Biochemist: The target is an IS5 family transposase from bacteria.

Target sequence: SVSKRAKSVNVSFKTFTRGEIAHLVIDSTGLKVFGEGEWKVKKHGKERRRIWRKLHLAVDSKTHEIIRADLSLNNVTDSEAFPGLIRQTHRKIRAASADGAYDTRLCHDELRRKKISALIPPRKGAGYWPGEYADRNRAVANQRMTG

Starting binder: MSKKKSIVSRLPLESQLQLFAILFVMLVEKDEQLIEKYKFYFRIKDGKVISMIAENKETGKYYFFRFEDSDDDDFDEVPLVEIDKKEFEKLLLN

Structural biologist: The structures and the effects on binding are all computed estimates, untested by experiment.

Biochemist: The first mutant carries Ile7Arg, Asp72Tyr, Asp74Tyr and Val78Trp. Binder Ile7 packs against target Asp27, and binder Asp74's backbone hydrogen-bonds to target Lys32. Does predicted binding improve?

Structural biologist: No, it is on a par, so the starting binder remains the parent. Arg7 forms a salt bridge with target Asp27, but the pose shifts and hydrophobic contacts with target Leu57 and Val59 are lost, perhaps cancelling the gain.

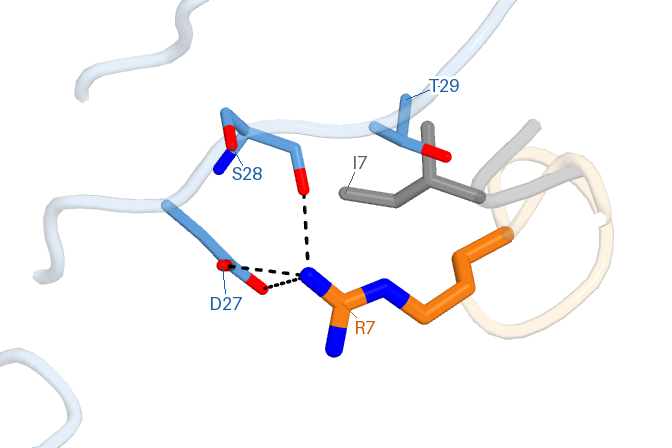
Ile7Arg near target Asp27, Ser28 and Thr29, with the old side chain gray, the new one orange and target residues blue. Only one of the repeated predictions is pictured each time, with dashes for its possible hydrogen bonds; only those that persist from model to model count as bonds in the text.

Biochemist: Do Gln18Leu, Lys39Arg, Asp69Glu and Glu77Lys disrupt association? Binder Gln18 rests on target Val11 and Ile66, and binder Glu77 on target Phe34.

Structural biologist: Yes, predicted association is severely disrupted. The mutant has no reliable modelled pose, so contacts cannot tell us which edit is responsible.

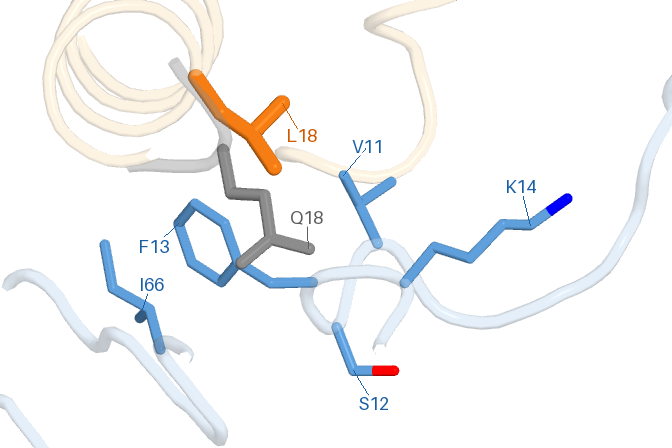
Gln18Leu with target Val11, Phe13 and Ile66.

Biochemist: Take Leu11Tyr, Ile35Val, Phe40Tyr and Phe75Thr. Binder Leu11 touches target Val59, Ile35 and Phe40 touch target Val11, and Phe75 touches target Arg50. Would you expect a looser hold?

Structural biologist: No, the predicted hold tightens, and this becomes the parent. In a shifted pose, Tyr11 spans target Leu57 and Val59, Val35 meets target Phe13, and Tyr40 keeps its predecessor's contacts. Thr75 lies against target Gly30 and Lys32, while binder Asp74 and Asp76 gain backbone hydrogen bonds to that glycine. Better strand pairing and wider hydrophobic coverage may both help, though no edit is isolated.

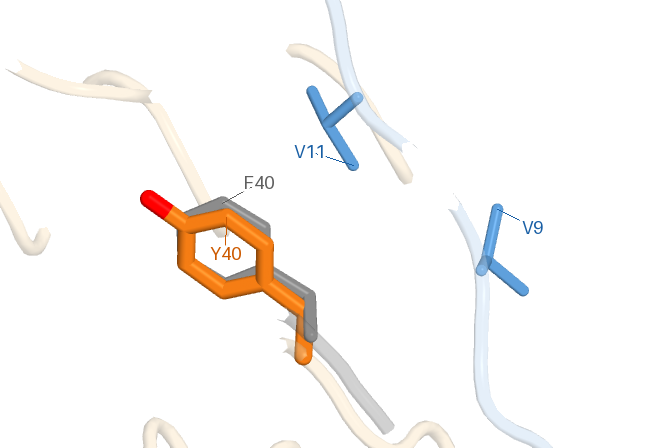
Phe40Tyr beside target Val9 and Val11.

Biochemist: Binder Tyr41 packs against target Ser8. With Tyr41Phe, is predicted binding stronger or weaker?

Structural biologist: Neither; about equal, so the parent stays. Phenylalanine makes the same contact, suggesting that the hydroxyl adds little.

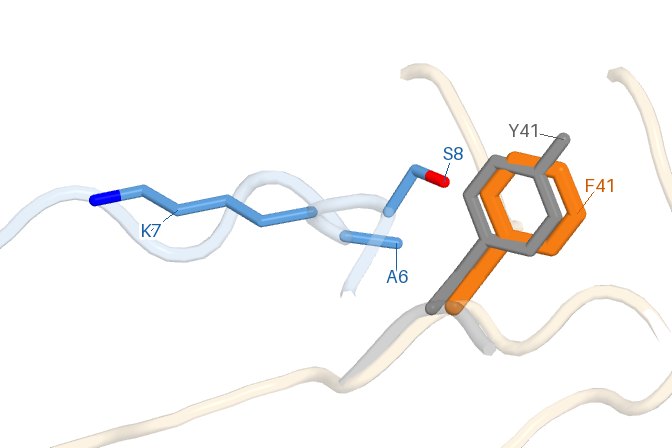
Tyr41Phe near target Ala6, Lys7 and Ser8.

Biochemist: Binder Glu32 leans on target Phe13 and forms a salt bridge with target Arg68. Is Glu32Pro a stronger binder than the parent, or a weaker one?

Structural biologist: Neither; it is predicted to bind equivalently and is not kept. Proline makes no lasting target contact, so this loop's salt bridge appears dispensable.

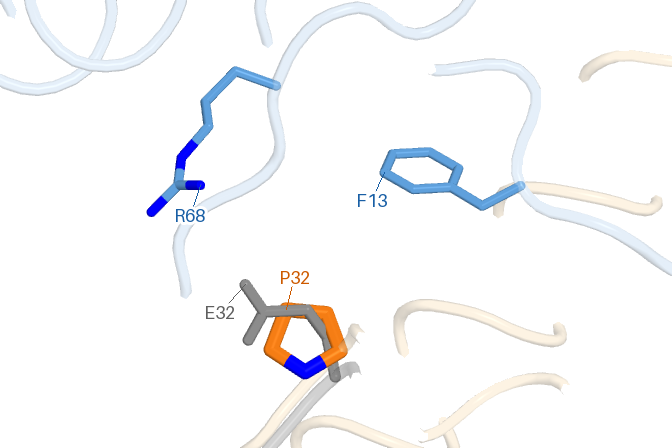
Glu32Pro with target Phe13 and Arg68.

Biochemist: Suppose the parent acquires Ile7Trp, Ile22Met, Lys39Ser and Ile44Asn. Binder Ile7 touches target Asp27 through Thr29 and Leu57, and Ile22 touches target Phe13. Which way would binding move?

Structural biologist: Downward, the prediction says. Trp7 reaches target Leu55 and Met22 reaches target Ala69, but the binder's first helix loses packing on target Leu31 and Leu57 and a hydrogen bond to His64. The new side chains may unseat that helix.

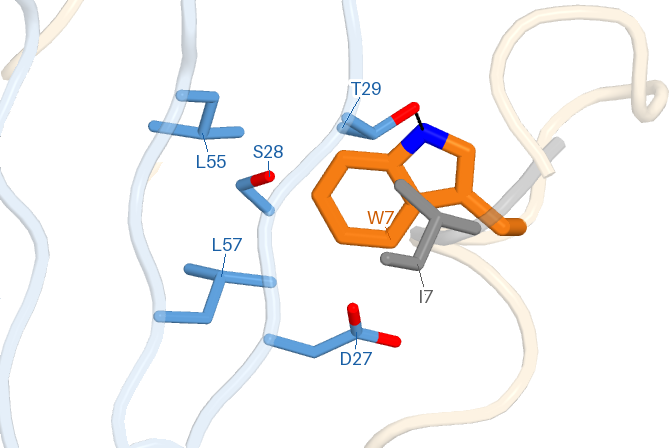
Ile7Trp among target Asp27, Thr29, Leu55 and Leu57.

Biochemist: Next come Glu36Met, Lys39Tyr, Phe67Leu and Glu82His, all at binder positions that only graze the target. Is predicted binding improved?

Structural biologist: No, it declines sharply. The replacements also make only glancing contact, but the pose shifts and the first helix loses packing on target Leu31, Leu57 and Leu71. The damage is probably indirect.

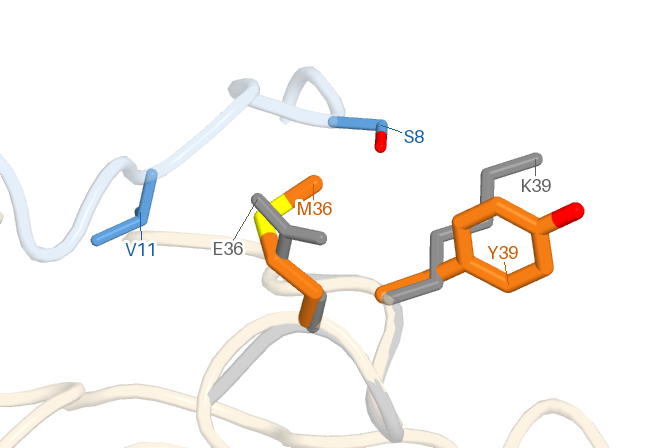
Glu36Met and Lys39Tyr near target Ser8 and Val11.

Biochemist: Binder Glu77 packs against target Lys32. Does Glu77Asn disrupt association?

Structural biologist: No, predicted association is unaffected, and the parent stands. Asparagine rests on target Phe34 instead, so a negative charge seems unnecessary here.

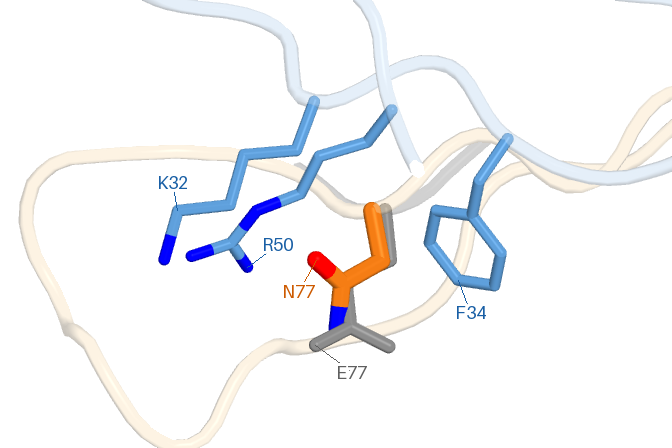
Glu77Asn with target Lys32, Phe34 and Arg50.

Biochemist: Consider Met26Tyr, Glu32Leu, Arg43Asp and Asp76Trp. Binder Met26 covers target Ala69 through Leu71, and Glu32 pairs with target Arg68. Binder Arg43 hydrogen-bonds to the backbone of target Lys4, while Asp76 pairs backbones with target Gly30 and Lys32. Would the hold loosen?

Structural biologist: Yes, the predicted hold loosens greatly. Tyr26 hydrogen-bonds to target Asp70, Asp43 forms a salt bridge with target Lys4, and Trp76 adds packing on target Leu31. Yet binder Ile7 and Tyr11 lose contacts. The added bulk may disturb the fit, though no single edit can be blamed.

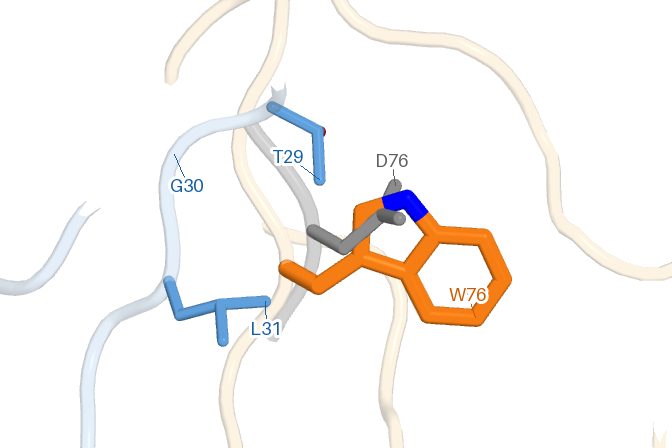
Asp76Trp beside target Thr29, Gly30 and Leu31.

Biochemist: Glu32Arg reverses the binder charge facing target Arg68. Stronger or weaker?

Structural biologist: Neither; predicted binding is about equal, so the parent stays. Arg32 sits near a like charge but hydrogen-bonds to the backbone of target Ala69. Together with proline, it suggests a tolerant position.

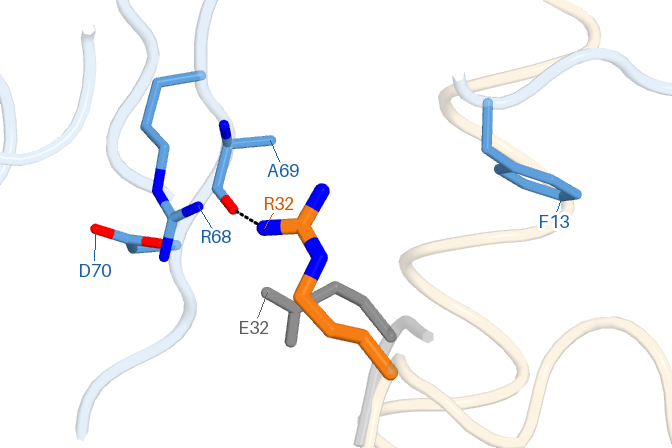
Glu32Arg with target Phe13, Arg68 and Ala69.

Biochemist: Now Ser15Asp, Glu32Gln, Ile44Val and Glu77Leu. Binder Ser15 hydrogen-bonds to the backbone of target His64 and touches Ile66, while Glu32 and Glu77 meet target Arg68 and Lys32, respectively. Is this a stronger binder or a weaker one?

Structural biologist: A weaker one, by prediction. The pose shifts, and Gln32 and Leu77 find hydrogen bonds to the target backbone, but Asp15 has no stable contact. Aspartate cannot donate a hydrogen bond as serine does and suits a hydrophobic neighbor poorly, making it a plausible but unproven cause.

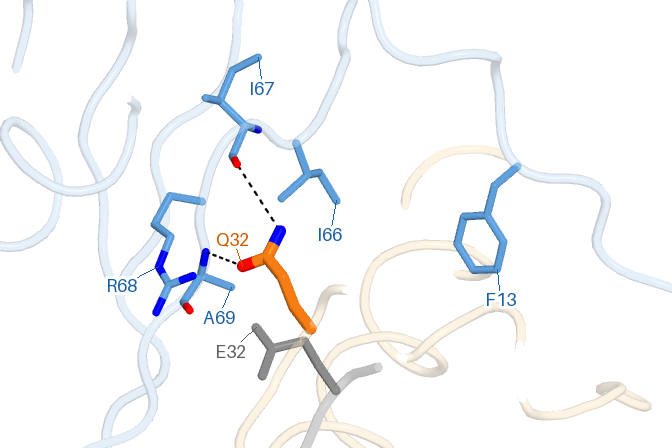
Glu32Gln near target Phe13, Ile67, Arg68 and Ala69.

Biochemist: If the parent acquires only Ser15Thr, at that same contact with target His64 and Ile66, where does binding go?

Structural biologist: Far upward in the prediction, and this becomes the parent. Threonine keeps those contacts and adds packing on target Val59, probably through its extra methyl group. Elsewhere, binder Lys4 gains a salt bridge to target Asp99, and binder Arg10 and Tyr11 gain hydrogen bonds to target Ser28 and Asp27, respectively. The whole segment seems better seated.

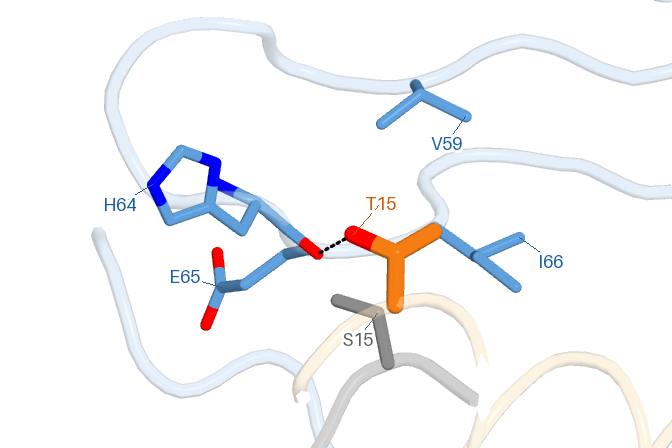
Ser15Thr with target Val59, His64 and Ile66.

Biochemist: What about Lys4His, Glu36Leu, Leu80Met and Asn94Trp? Binder Lys4 pairs with target Asp99, and Leu80 shares backbone hydrogen bonding with target Phe34. Does predicted binding improve?

Structural biologist: No, it falls steeply. The new residues merely brush the target, both interactions disappear, and binder Thr15 leaves target Val59. These losses could explain the drop, but the edits cannot be separated.

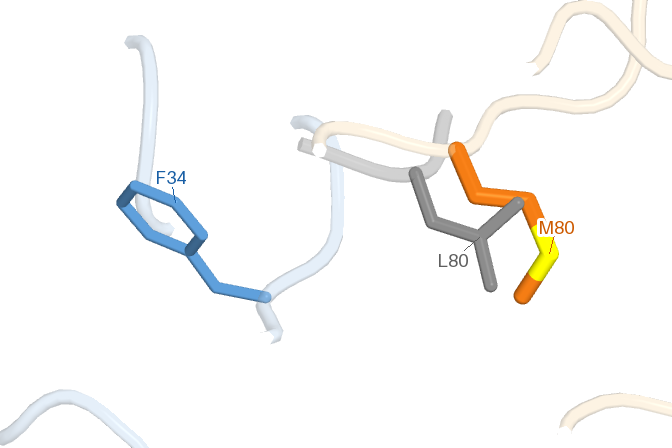
Leu80Met beside target Phe34.

Biochemist: Binder Tyr11 hydrogen-bonds to target Asp27 and packs against it, Leu57 and Val59. Does Tyr11Leu disrupt association?

Structural biologist: Yes, predicted association suffers badly. Leucine retains only target Val59, and nearby binder Ile7 and Arg10 lose contacts too. Tyrosine's ring and hydroxyl probably suit a patch that mixes hydrophobic side chains with an acid.

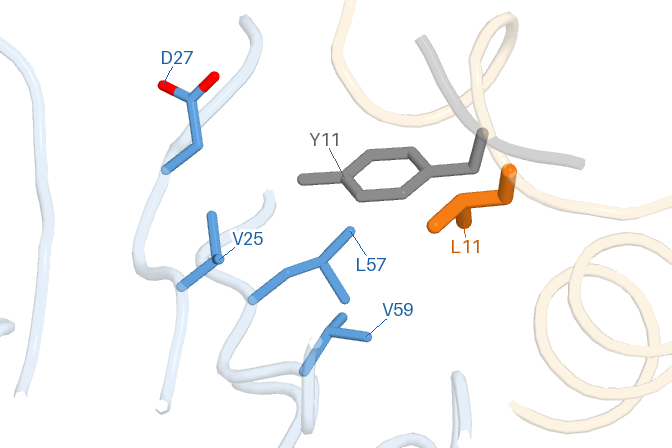
Tyr11Leu among target Val25, Asp27, Leu57 and Val59.

Biochemist: Binder Gln18 now hydrogen-bonds to the backbone of target His64 and Ile66, and packs on the latter. Would Gln18Leu alone loosen the hold?

Structural biologist: Yes, the predicted hold is far looser. Leucine packs against target Val11 and Ile66, but its side chain cannot hydrogen-bond, and the pose shifts. The amide likely helps position the helix, which would also fit the earlier mutant containing this edit.

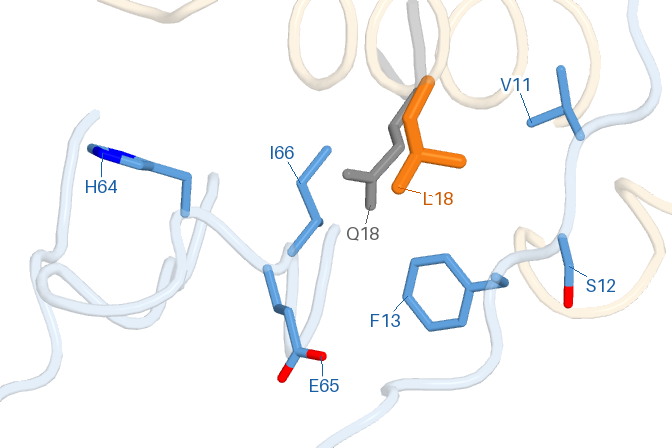
Gln18Leu with target Val11, His64 and Ile66.

Biochemist: Which design comes out best overall?

Structural biologist: The one carrying Leu11Tyr, Ser15Thr, Ile35Val, Phe40Tyr and Phe75Thr. It has a confidently modelled interface and is predicted to bind far better than the starting binder.

Final sequence: MSKKKSIVSRYPLETQLQLFAILFVMLVEKDEQLVEKYKYYFRIKDGKVISMIAENKETGKYYFFRFEDSDDDDTDEVPLVEIDKKEFEKLLLN

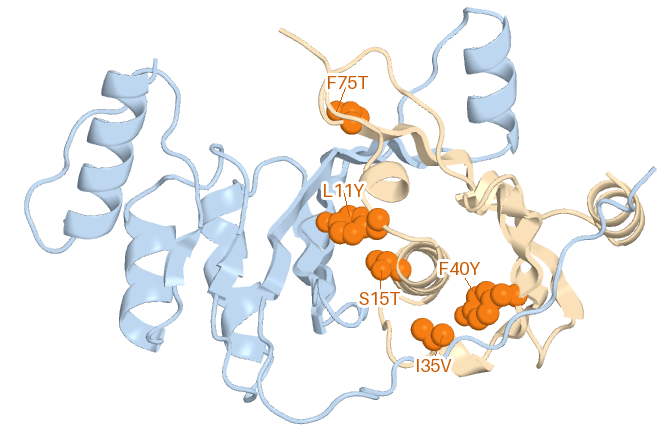
The final complex, with the target pale blue, the binder pale orange and side chains that differ from the start as orange spheres.

Biochemist: So what does this target want from a binder?

Structural biologist: The predictions favor side chains that combine packing with hydrogen bonding: binder Tyr11 against target Asp27, Leu57 and Val59, and binder Thr15 and Gln18 against target His64 and Ile66. Single edits support each choice.

The modelled interface also uses hydrophobic binder residues 19, 22, 23, 26 and 27 to cover target Phe13, Leu31, Leu57 and Leu71. Binder strands pair with the target backbone at Lys7 and Val9 and from Gly30 to Phe34. None of these contacts is tested on its own, nor is binder Lys4's salt bridge.

Binder positions 32, 41 and 77 tolerate the single edits tried. The predictions argue against leucine at 11 or 18 and, less certainly, against aspartate at 15 or bulky additions that displace the first helix.